User: The target is acylphosphatase from Gammaproteobacteria: MICKRCIVSGRVQGVWYRDTTRRKALELELSGSAVNLPDGTVEVIACGEPQAVAALCDWLWEGSPLSQVTEVRCVDWTGEPSADFTIG

The starting nanobody is: QVQLVESGGGLVQAGGSLRLSCAASGFTVSSRYMGWYRQAPGKQRELVAAINKDGNIKYADFVEGRFTISRGNAKNTVYLQMNSLSVEDTAVYYCATPRYDSNGNLSAYWGQGTQVTVSS

Predicted structure:
């Protein structure tokens, strides 16, 4: 069980990025969240098996069909994850 | 050690073609997301084209069918074939891939870039 916090930059709001991320996370059996930030980025927190978390982090560069990702930065996260994967 | 080296840029007249190459070492290009980006003076870097490990491809809207991303696994290289170039395509072109440190934290690894200049 590990947690990563990722900041995703580019054209990533208003393009179903958070919804698509949640669906991918649930396929990988991950908990956490995807949240639009005021600066136009998306914050993704993903918790679960190390290889599943890594798979999600790689996928964040692809994102939803209409998104255009220019940067993904993921680091260790030490907060308390929820039991589900929420959107905010 | 991951390394990306872009080449194939240059001066070309509008309507012309160029083929950019991104030679990779330290990893296999088919195992990762690979992206081409560009940055013109005074503008933000923008996505041009990307290919993921499963072979799924995405193009920016401004590409309009003119560019094709591909990879040559034998040469461990990602290509950007650019046709029907216009002055608006003038920029430095970069390739990029995700990079993980020893703690598993993710950031981007960028090549040095190759200049594309389109003259009318």

Expert: All structures and binding outcomes here are computed predictions, and none has been measured.

User: Numbering each chain sequentially, say we change the binder's tyrosine 33 to isoleucine and proline 98 to alanine. Gain, loss, or no real change in binding?

Expert: A large predicted loss. Tyr33 in CDR1 and Pro98 in CDR3 both rest against the target's Trp61, and the variant has no reliable modelled pose. Disturbed packing around that ring may be responsible, but neither substitution can be singled out. The starting sequence remains the working design.

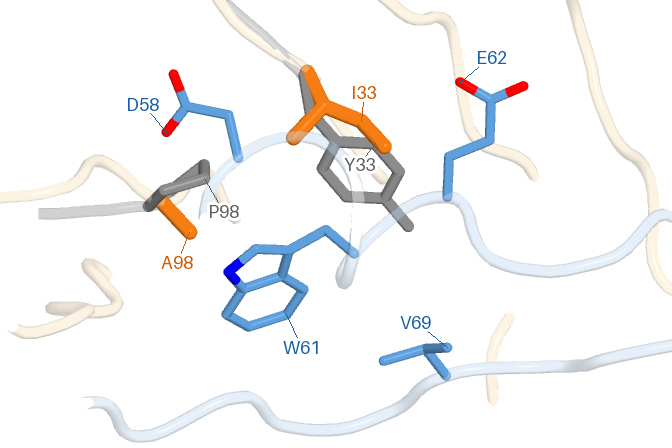
Tyrosine 33 to isoleucine and proline 98 to alanine, overlaid on the earlier pose, with old side chains gray, new ones orange and target residues, including Trp61, blue. Throughout, dashed lines are the polar contacts of just the one model drawn; the description keeps to bonds found in a majority of the models.

User: In what direction, if any, would leucine 106 to methionine move binding?

Expert: Sharply upward, by prediction. In CDR3, Leu106 packs against the target's Cys57, Val72 and Cys74 and forms a backbone-to-backbone hydrogen bond with Cys74. Methionine keeps all this and also reaches target Trp61, suggesting that its longer, flexible side chain fills the hydrophobic site better. This becomes the working design.

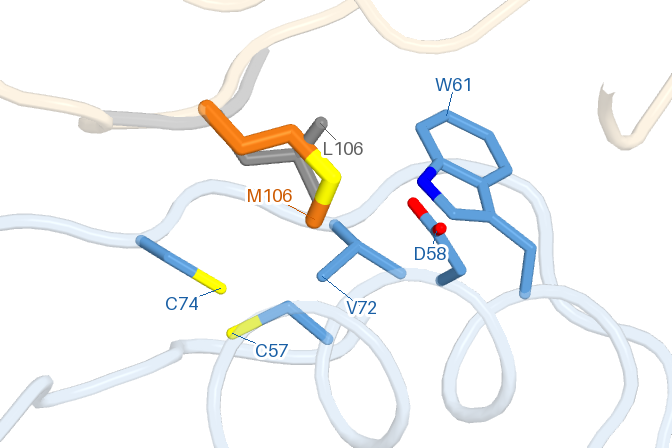
Leucine 106 to methionine, with target Cys57, Trp61, Val72 and Cys74.

User: Does the tyrosine 100 to phenylalanine variant retain less affinity than the working design?

Expert: Yes, it is predicted to retain far less. Tyr100 in CDR3 hydrogen-bonds to the target's Asp58, and phenylalanine lacks the hydroxyl for that. The variant cannot be placed with confidence, so whether the missing bond is the cause remains uncertain.

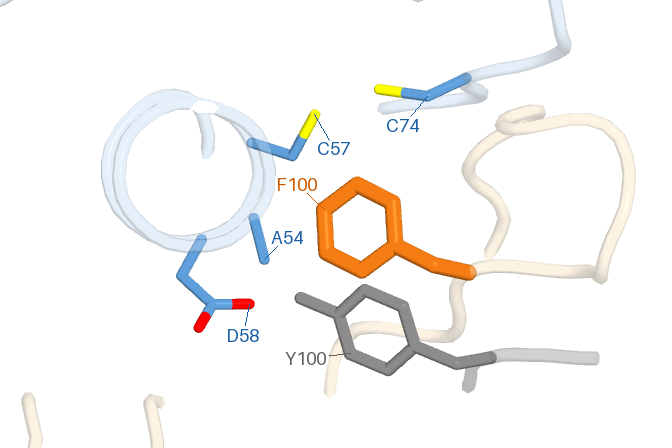
Tyrosine 100 to phenylalanine, overlaid on the earlier pose near target Ala54 and Asp58.

User: Say we engineer in tyrosine 33 to asparagine and glycine 104 to alanine. Gain, loss, or no real change?

Expert: A large computed loss. Asparagine removes the ring that lies against target Trp61, while alanine adds a methyl group where CDR3 only grazes target Lys4. No dependable pose emerges, and either substitution could be responsible.

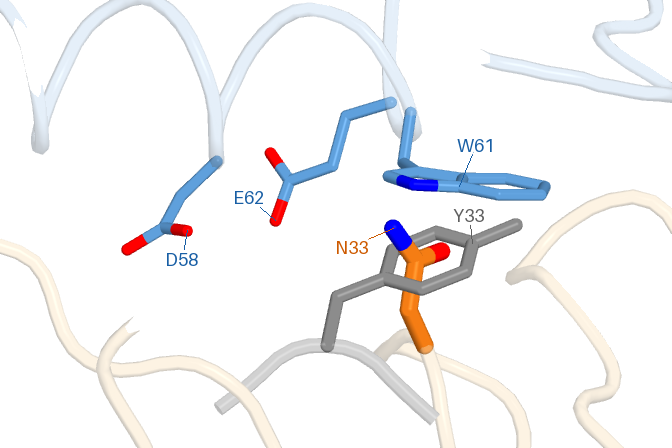
Tyrosine 33 to asparagine, with target Asp58, Trp61 and Glu62.

User: Which way, if any, would serine 107 to threonine move binding?

Expert: Neither way; predicted binding stays about level. Both side chains at this CDR3 position only brush the target's Val72 and Arg73, so the extra methyl group seems to add little. The working design keeps serine.

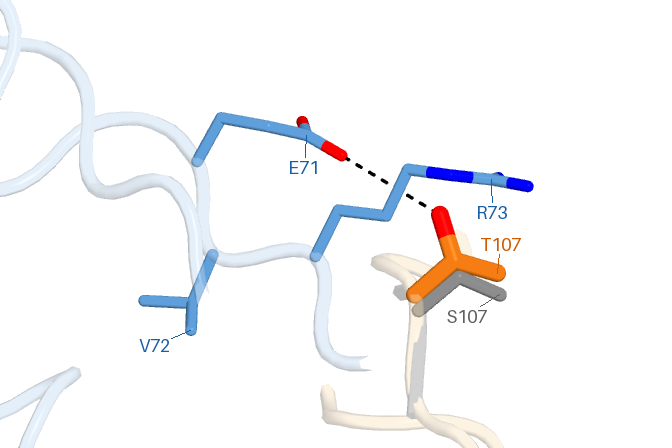
Serine 107 to threonine, with target Glu71, Val72 and Arg73.

User: Does glycine 104 to glutamate leave less affinity than the working design has?

Expert: Yes, much less is expected. Glycine skims target Lys4, whereas glutamate skims target Cys74. The binder's Tyr100 gains packing against target Asp58, but its Asn105 loses a hydrogen bond to Lys4, and framework residues Tyr37 and Leu47 lose their packing against target Thr70 and Gln68. Such scattered changes suggest that the loop relies on glycine's small size or flexibility to seat the binder.

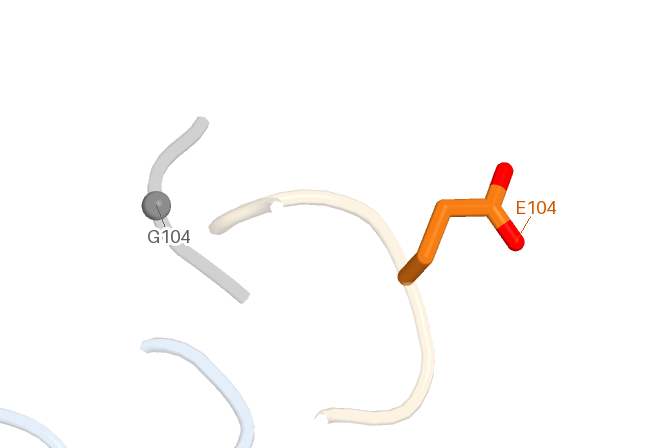
Glycine 104 to glutamate, with the old binder overlaid on the new pose and no target residue near enough to draw.

User: Suppose we change methionine 106 to glutamine. Gain, loss, or no real change?

Expert: A predicted loss. Glutamine keeps the backbone bond and the packing against target Cys57 and Cys74, and adds hydrogen bonds to target Trp61 and the Cys57 backbone. However, it gives up methionine's packing against Trp61 and target Val72. The polar bonds apparently do not repay that lost hydrophobic contact.

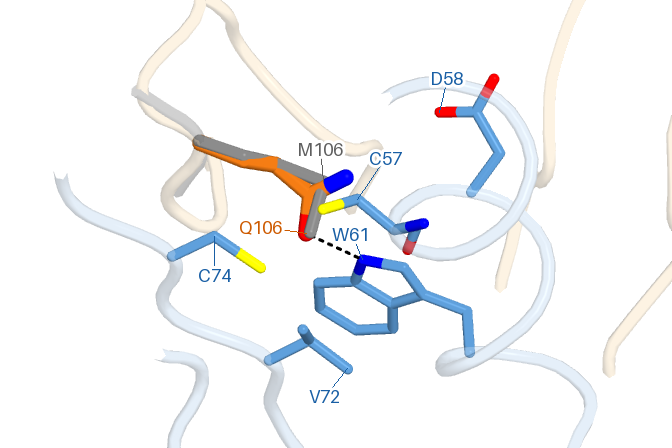
Methionine 106 to glutamine, with target Cys57, Trp61, Val72 and Cys74.

User: In what direction would tyrosine 33 to arginine, together with serine 107 to threonine, move binding?

Expert: It stays roughly put in the predictions. Arg33 preserves the packing against target Trp61 and adds a hydrogen bond to its backbone. Thr107 remains peripheral, grazing target Glu71 as well as Val72 and Arg73, and the binder's Met106 gains contact with target Asp58. The extra contacts bring no clear benefit, and the pair is not carried forward.

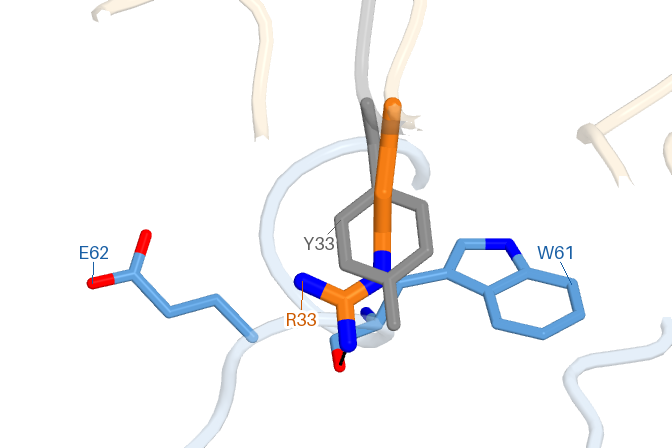
Tyrosine 33 to arginine, with target Trp61 and Glu62.

User: Does the methionine 106 to isoleucine variant retain less affinity than the working design?

Expert: Yes, far less by computation. Methionine nestles among the target's Cys57, Trp61, Val72 and Cys74, while isoleucine yields no trustworthy pose. Isoleucine is also hydrophobic, but it is shorter and branches beside the backbone, so shape and reach probably matter here.

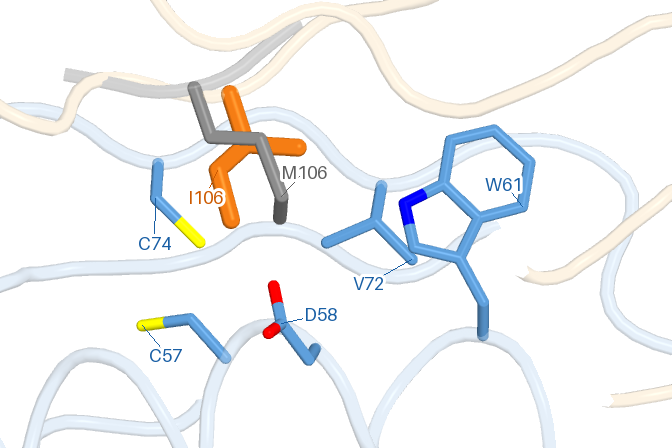
Methionine 106 to isoleucine, with target Cys57, Trp61, Val72 and Cys74.

User: Say we introduce asparagine 105 to glutamate. Gain, loss, or no real change?

Expert: A modelled loss. Asn105 in CDR3 hydrogen-bonds to the target's Lys4 and Asp76 backbone and lies against its Val75. Glutamate keeps only the Val75 contact and puts a negative charge near Asp76. The missing bonds and the repulsion plausibly outweigh a new contact between binder Met106 and target Asp58.

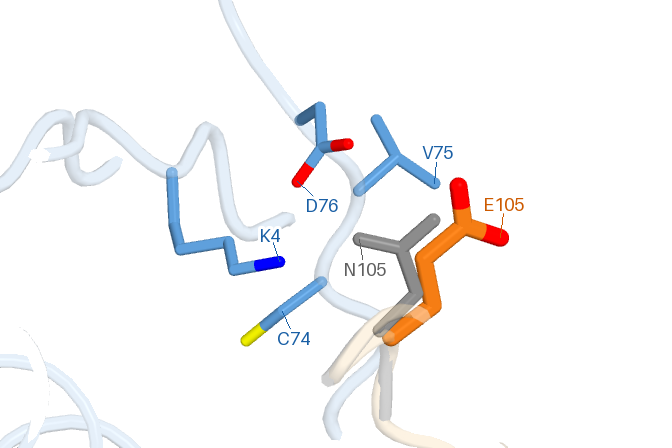
Asparagine 105 to glutamate, with target Lys4, Val75 and Asp76.

User: Which way, if any, would alanine 108 to phenylalanine move binding?

Expert: Steeply downward, as predicted. Both residues at this CDR3 position pack against the target's Trp61, so the contacts do not explain the drop. The bulky ring may be hard to accommodate where a methyl group fits.

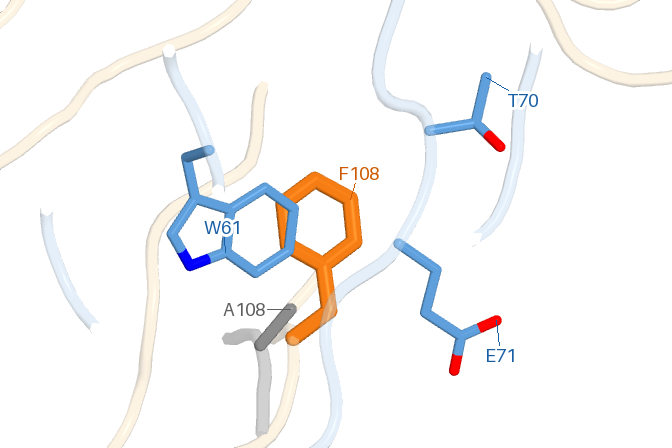
Alanine 108 to phenylalanine, with target Trp61, Thr70 and Glu71.

User: With arginine 32 to lysine and tyrosine 33 to arginine, does the binder retain less affinity?

Expert: No, it is predicted to hold more. Position 32 in CDR1 has no lasting target contact before or after. Arg33 again keeps the packing against target Trp61 and bonds to its backbone, and binder Met106 picks up target Asp58. Those same gains accompany an unchanged outcome in the round pairing Arg33 with Thr107, so contacts alone do not explain the improvement. Both substitutions enter the working design, and the credit belongs to the pair.

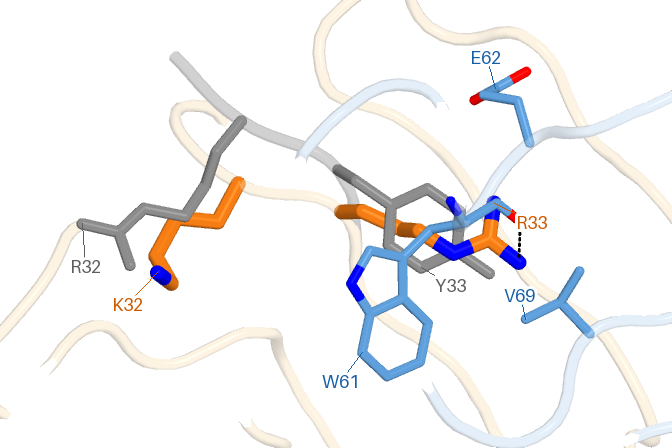
Arginine 32 to lysine and tyrosine 33 to arginine, with target Trp61, Glu62 and Val69.

User: Say we engineer in tyrosine 100 to isoleucine. Gain, loss, or no real change?

Expert: A predicted gain. Tyrosine packs against and hydrogen-bonds to target Asp58, whereas isoleucine merely brushes target Ala54. The binder's Asn105 also loses its bond to the target's Asp76 backbone. These contacts do not account for the gain, though they suggest that the Asp58 bond is dispensable in this setting. Ile100 joins the working design.

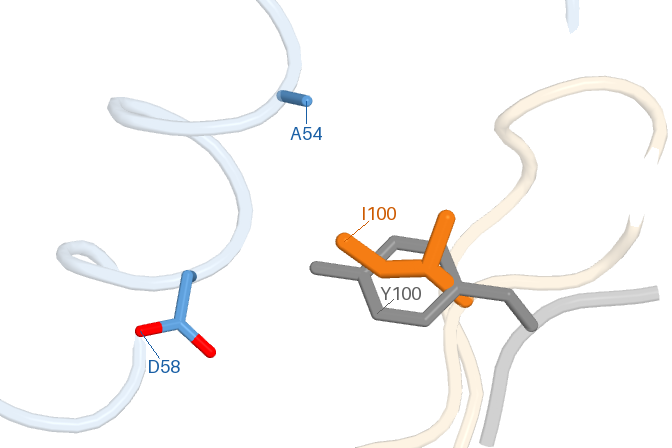
Tyrosine 100 to isoleucine, with target Ala54 and Asp58.

User: In what direction would changing methionine 106 to leucine move binding now?

Expert: Far downward in the predictions. Methionine contacts the target's Cys57, Asp58, Trp61, Val72 and Cys74, and restoring leucine leaves no convincing pose. This agrees with the earlier comparison of the two residues, so methionine's reach seems to matter even after the other substitutions.

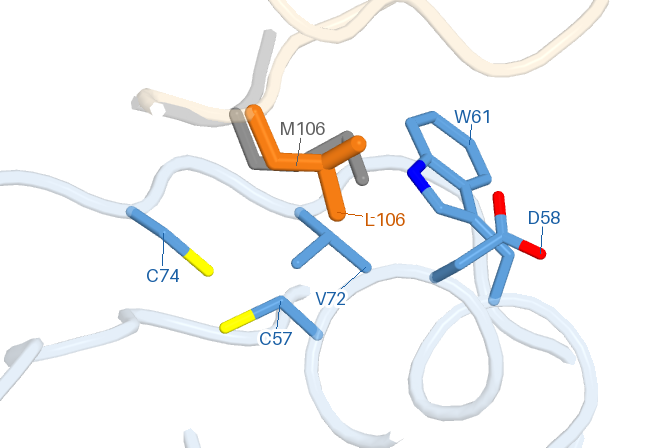
Methionine 106 to leucine, with target Cys57, Asp58, Trp61, Val72 and Cys74.

User: Does a variant with asparagine 105 to glutamate and serine 107 to valine retain less affinity?

Expert: Yes, its expected affinity is much lower. Glu105 still lies against target Val75 but lacks asparagine's bond to target Lys4 and its packing against target Cys74. The binder's Asn103 also loses its backbone bond to Lys4. Valine, like serine, only skims the target's Trp61, Val72 and Arg73. Releasing Lys4 is a plausible cause, though valine may contribute too.

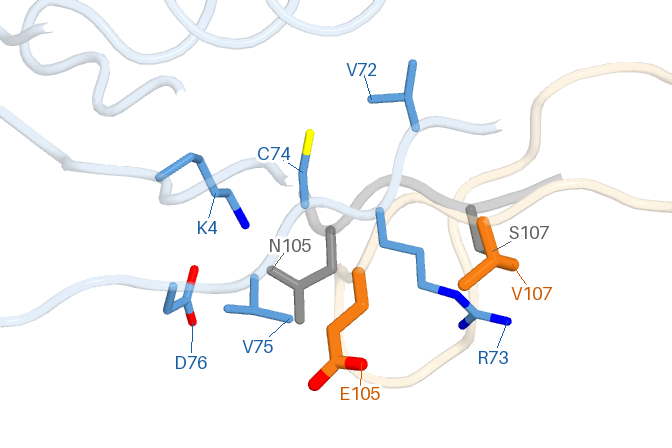
Asparagine 105 to glutamate and serine 107 to valine, with target Lys4, Arg73, Cys74 and Val75.

User: Suppose we combine proline 98 to asparagine with serine 107 to isoleucine. Gain, loss, or no real change?

Expert: A large computed loss. The rigid proline against target Trp61 gives way to a more flexible polar residue, and a serine at the interface's edge becomes bulky. Either could unsettle CDR3, but the variant has no reliable pose and the effects cannot be separated.

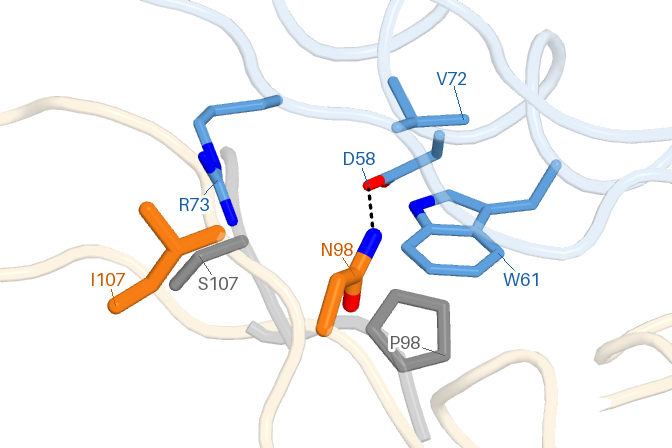
Proline 98 to asparagine and serine 107 to isoleucine, with target Trp61, Val72 and Arg73.

User: In what direction, if any, would serine 107 to arginine move binding?

Expert: Strongly downward, by prediction. Serine makes only glancing contact with the target's Trp61, Val72 and Arg73. Arginine brings a positive charge close to Arg73, making repulsion a likely explanation.

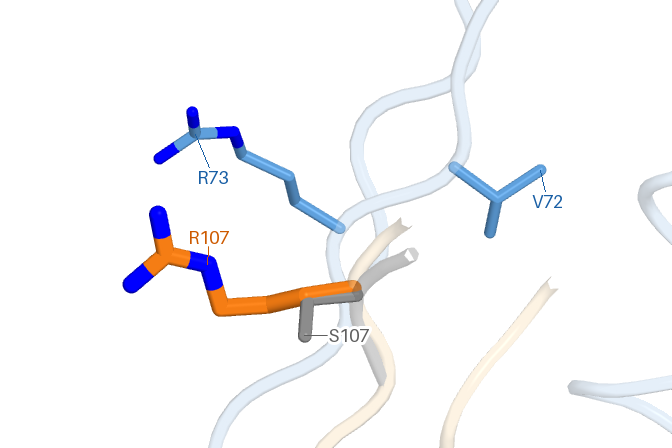
Serine 107 to arginine, with target Val72 and Arg73.

User: Which design comes out best overall?

Expert: The working design carrying arginine 32 to lysine, tyrosine 33 to arginine, tyrosine 100 to isoleucine and leucine 106 to methionine. It is predicted to bind far better than the starting nanobody, and its interface is modelled with confidence.

Its sequence is: QVQLVESGGGLVQAGGSLRLSCAASGFTVSSKRMGWYRQAPGKQRELVAAINKDGNIKYADFVEGRFTISRGNAKNTVYLQMNSLSVEDTAVYYCATPRIDSNGNMSAYWGQGTQVTVSS

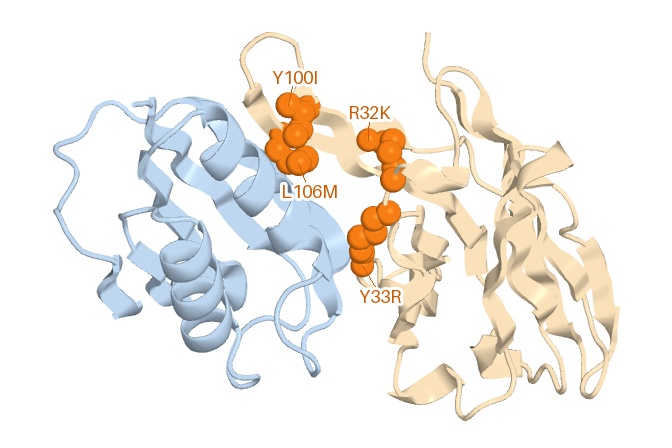
The whole final complex, with the target pale blue, the binder pale orange and the side chains that differ from the start as orange spheres.

User: What does this target want from a binder?

Expert: The predictions favor close packing around the target's Trp61 and the neighboring Cys57, Val72 and Cys74. The clearest preference is at binder position 106, where long, unbranched, hydrophobic methionine outperforms leucine, isoleucine and glutamine. The binder's Pro98, small Ala108 and Arg33 also meet Trp61, with Arg33 favored in combination with Lys32. At position 100, isoleucine is preferred to tyrosine despite making little contact.

Polar contacts surround this core. The binder's neutral Asn105 and the backbone of its Asn103 hold target Lys4. Binder Lys58 hydrogen-bonds to the target's Ser67 and to the backbone at Glu62, Ser64 and Ser67. In the framework, Asp61 forms a salt bridge with target Arg11, while Tyr37 and Leu47 rest against target Thr70 and Gln68. No round tests substitutions at Asn103, Lys58 or these framework positions.

The predictions argue against phenylalanine at binder position 100 or 108, replacing Gly104 or Asn105 with glutamate, and a positive charge at position 107 beside the target's Arg73.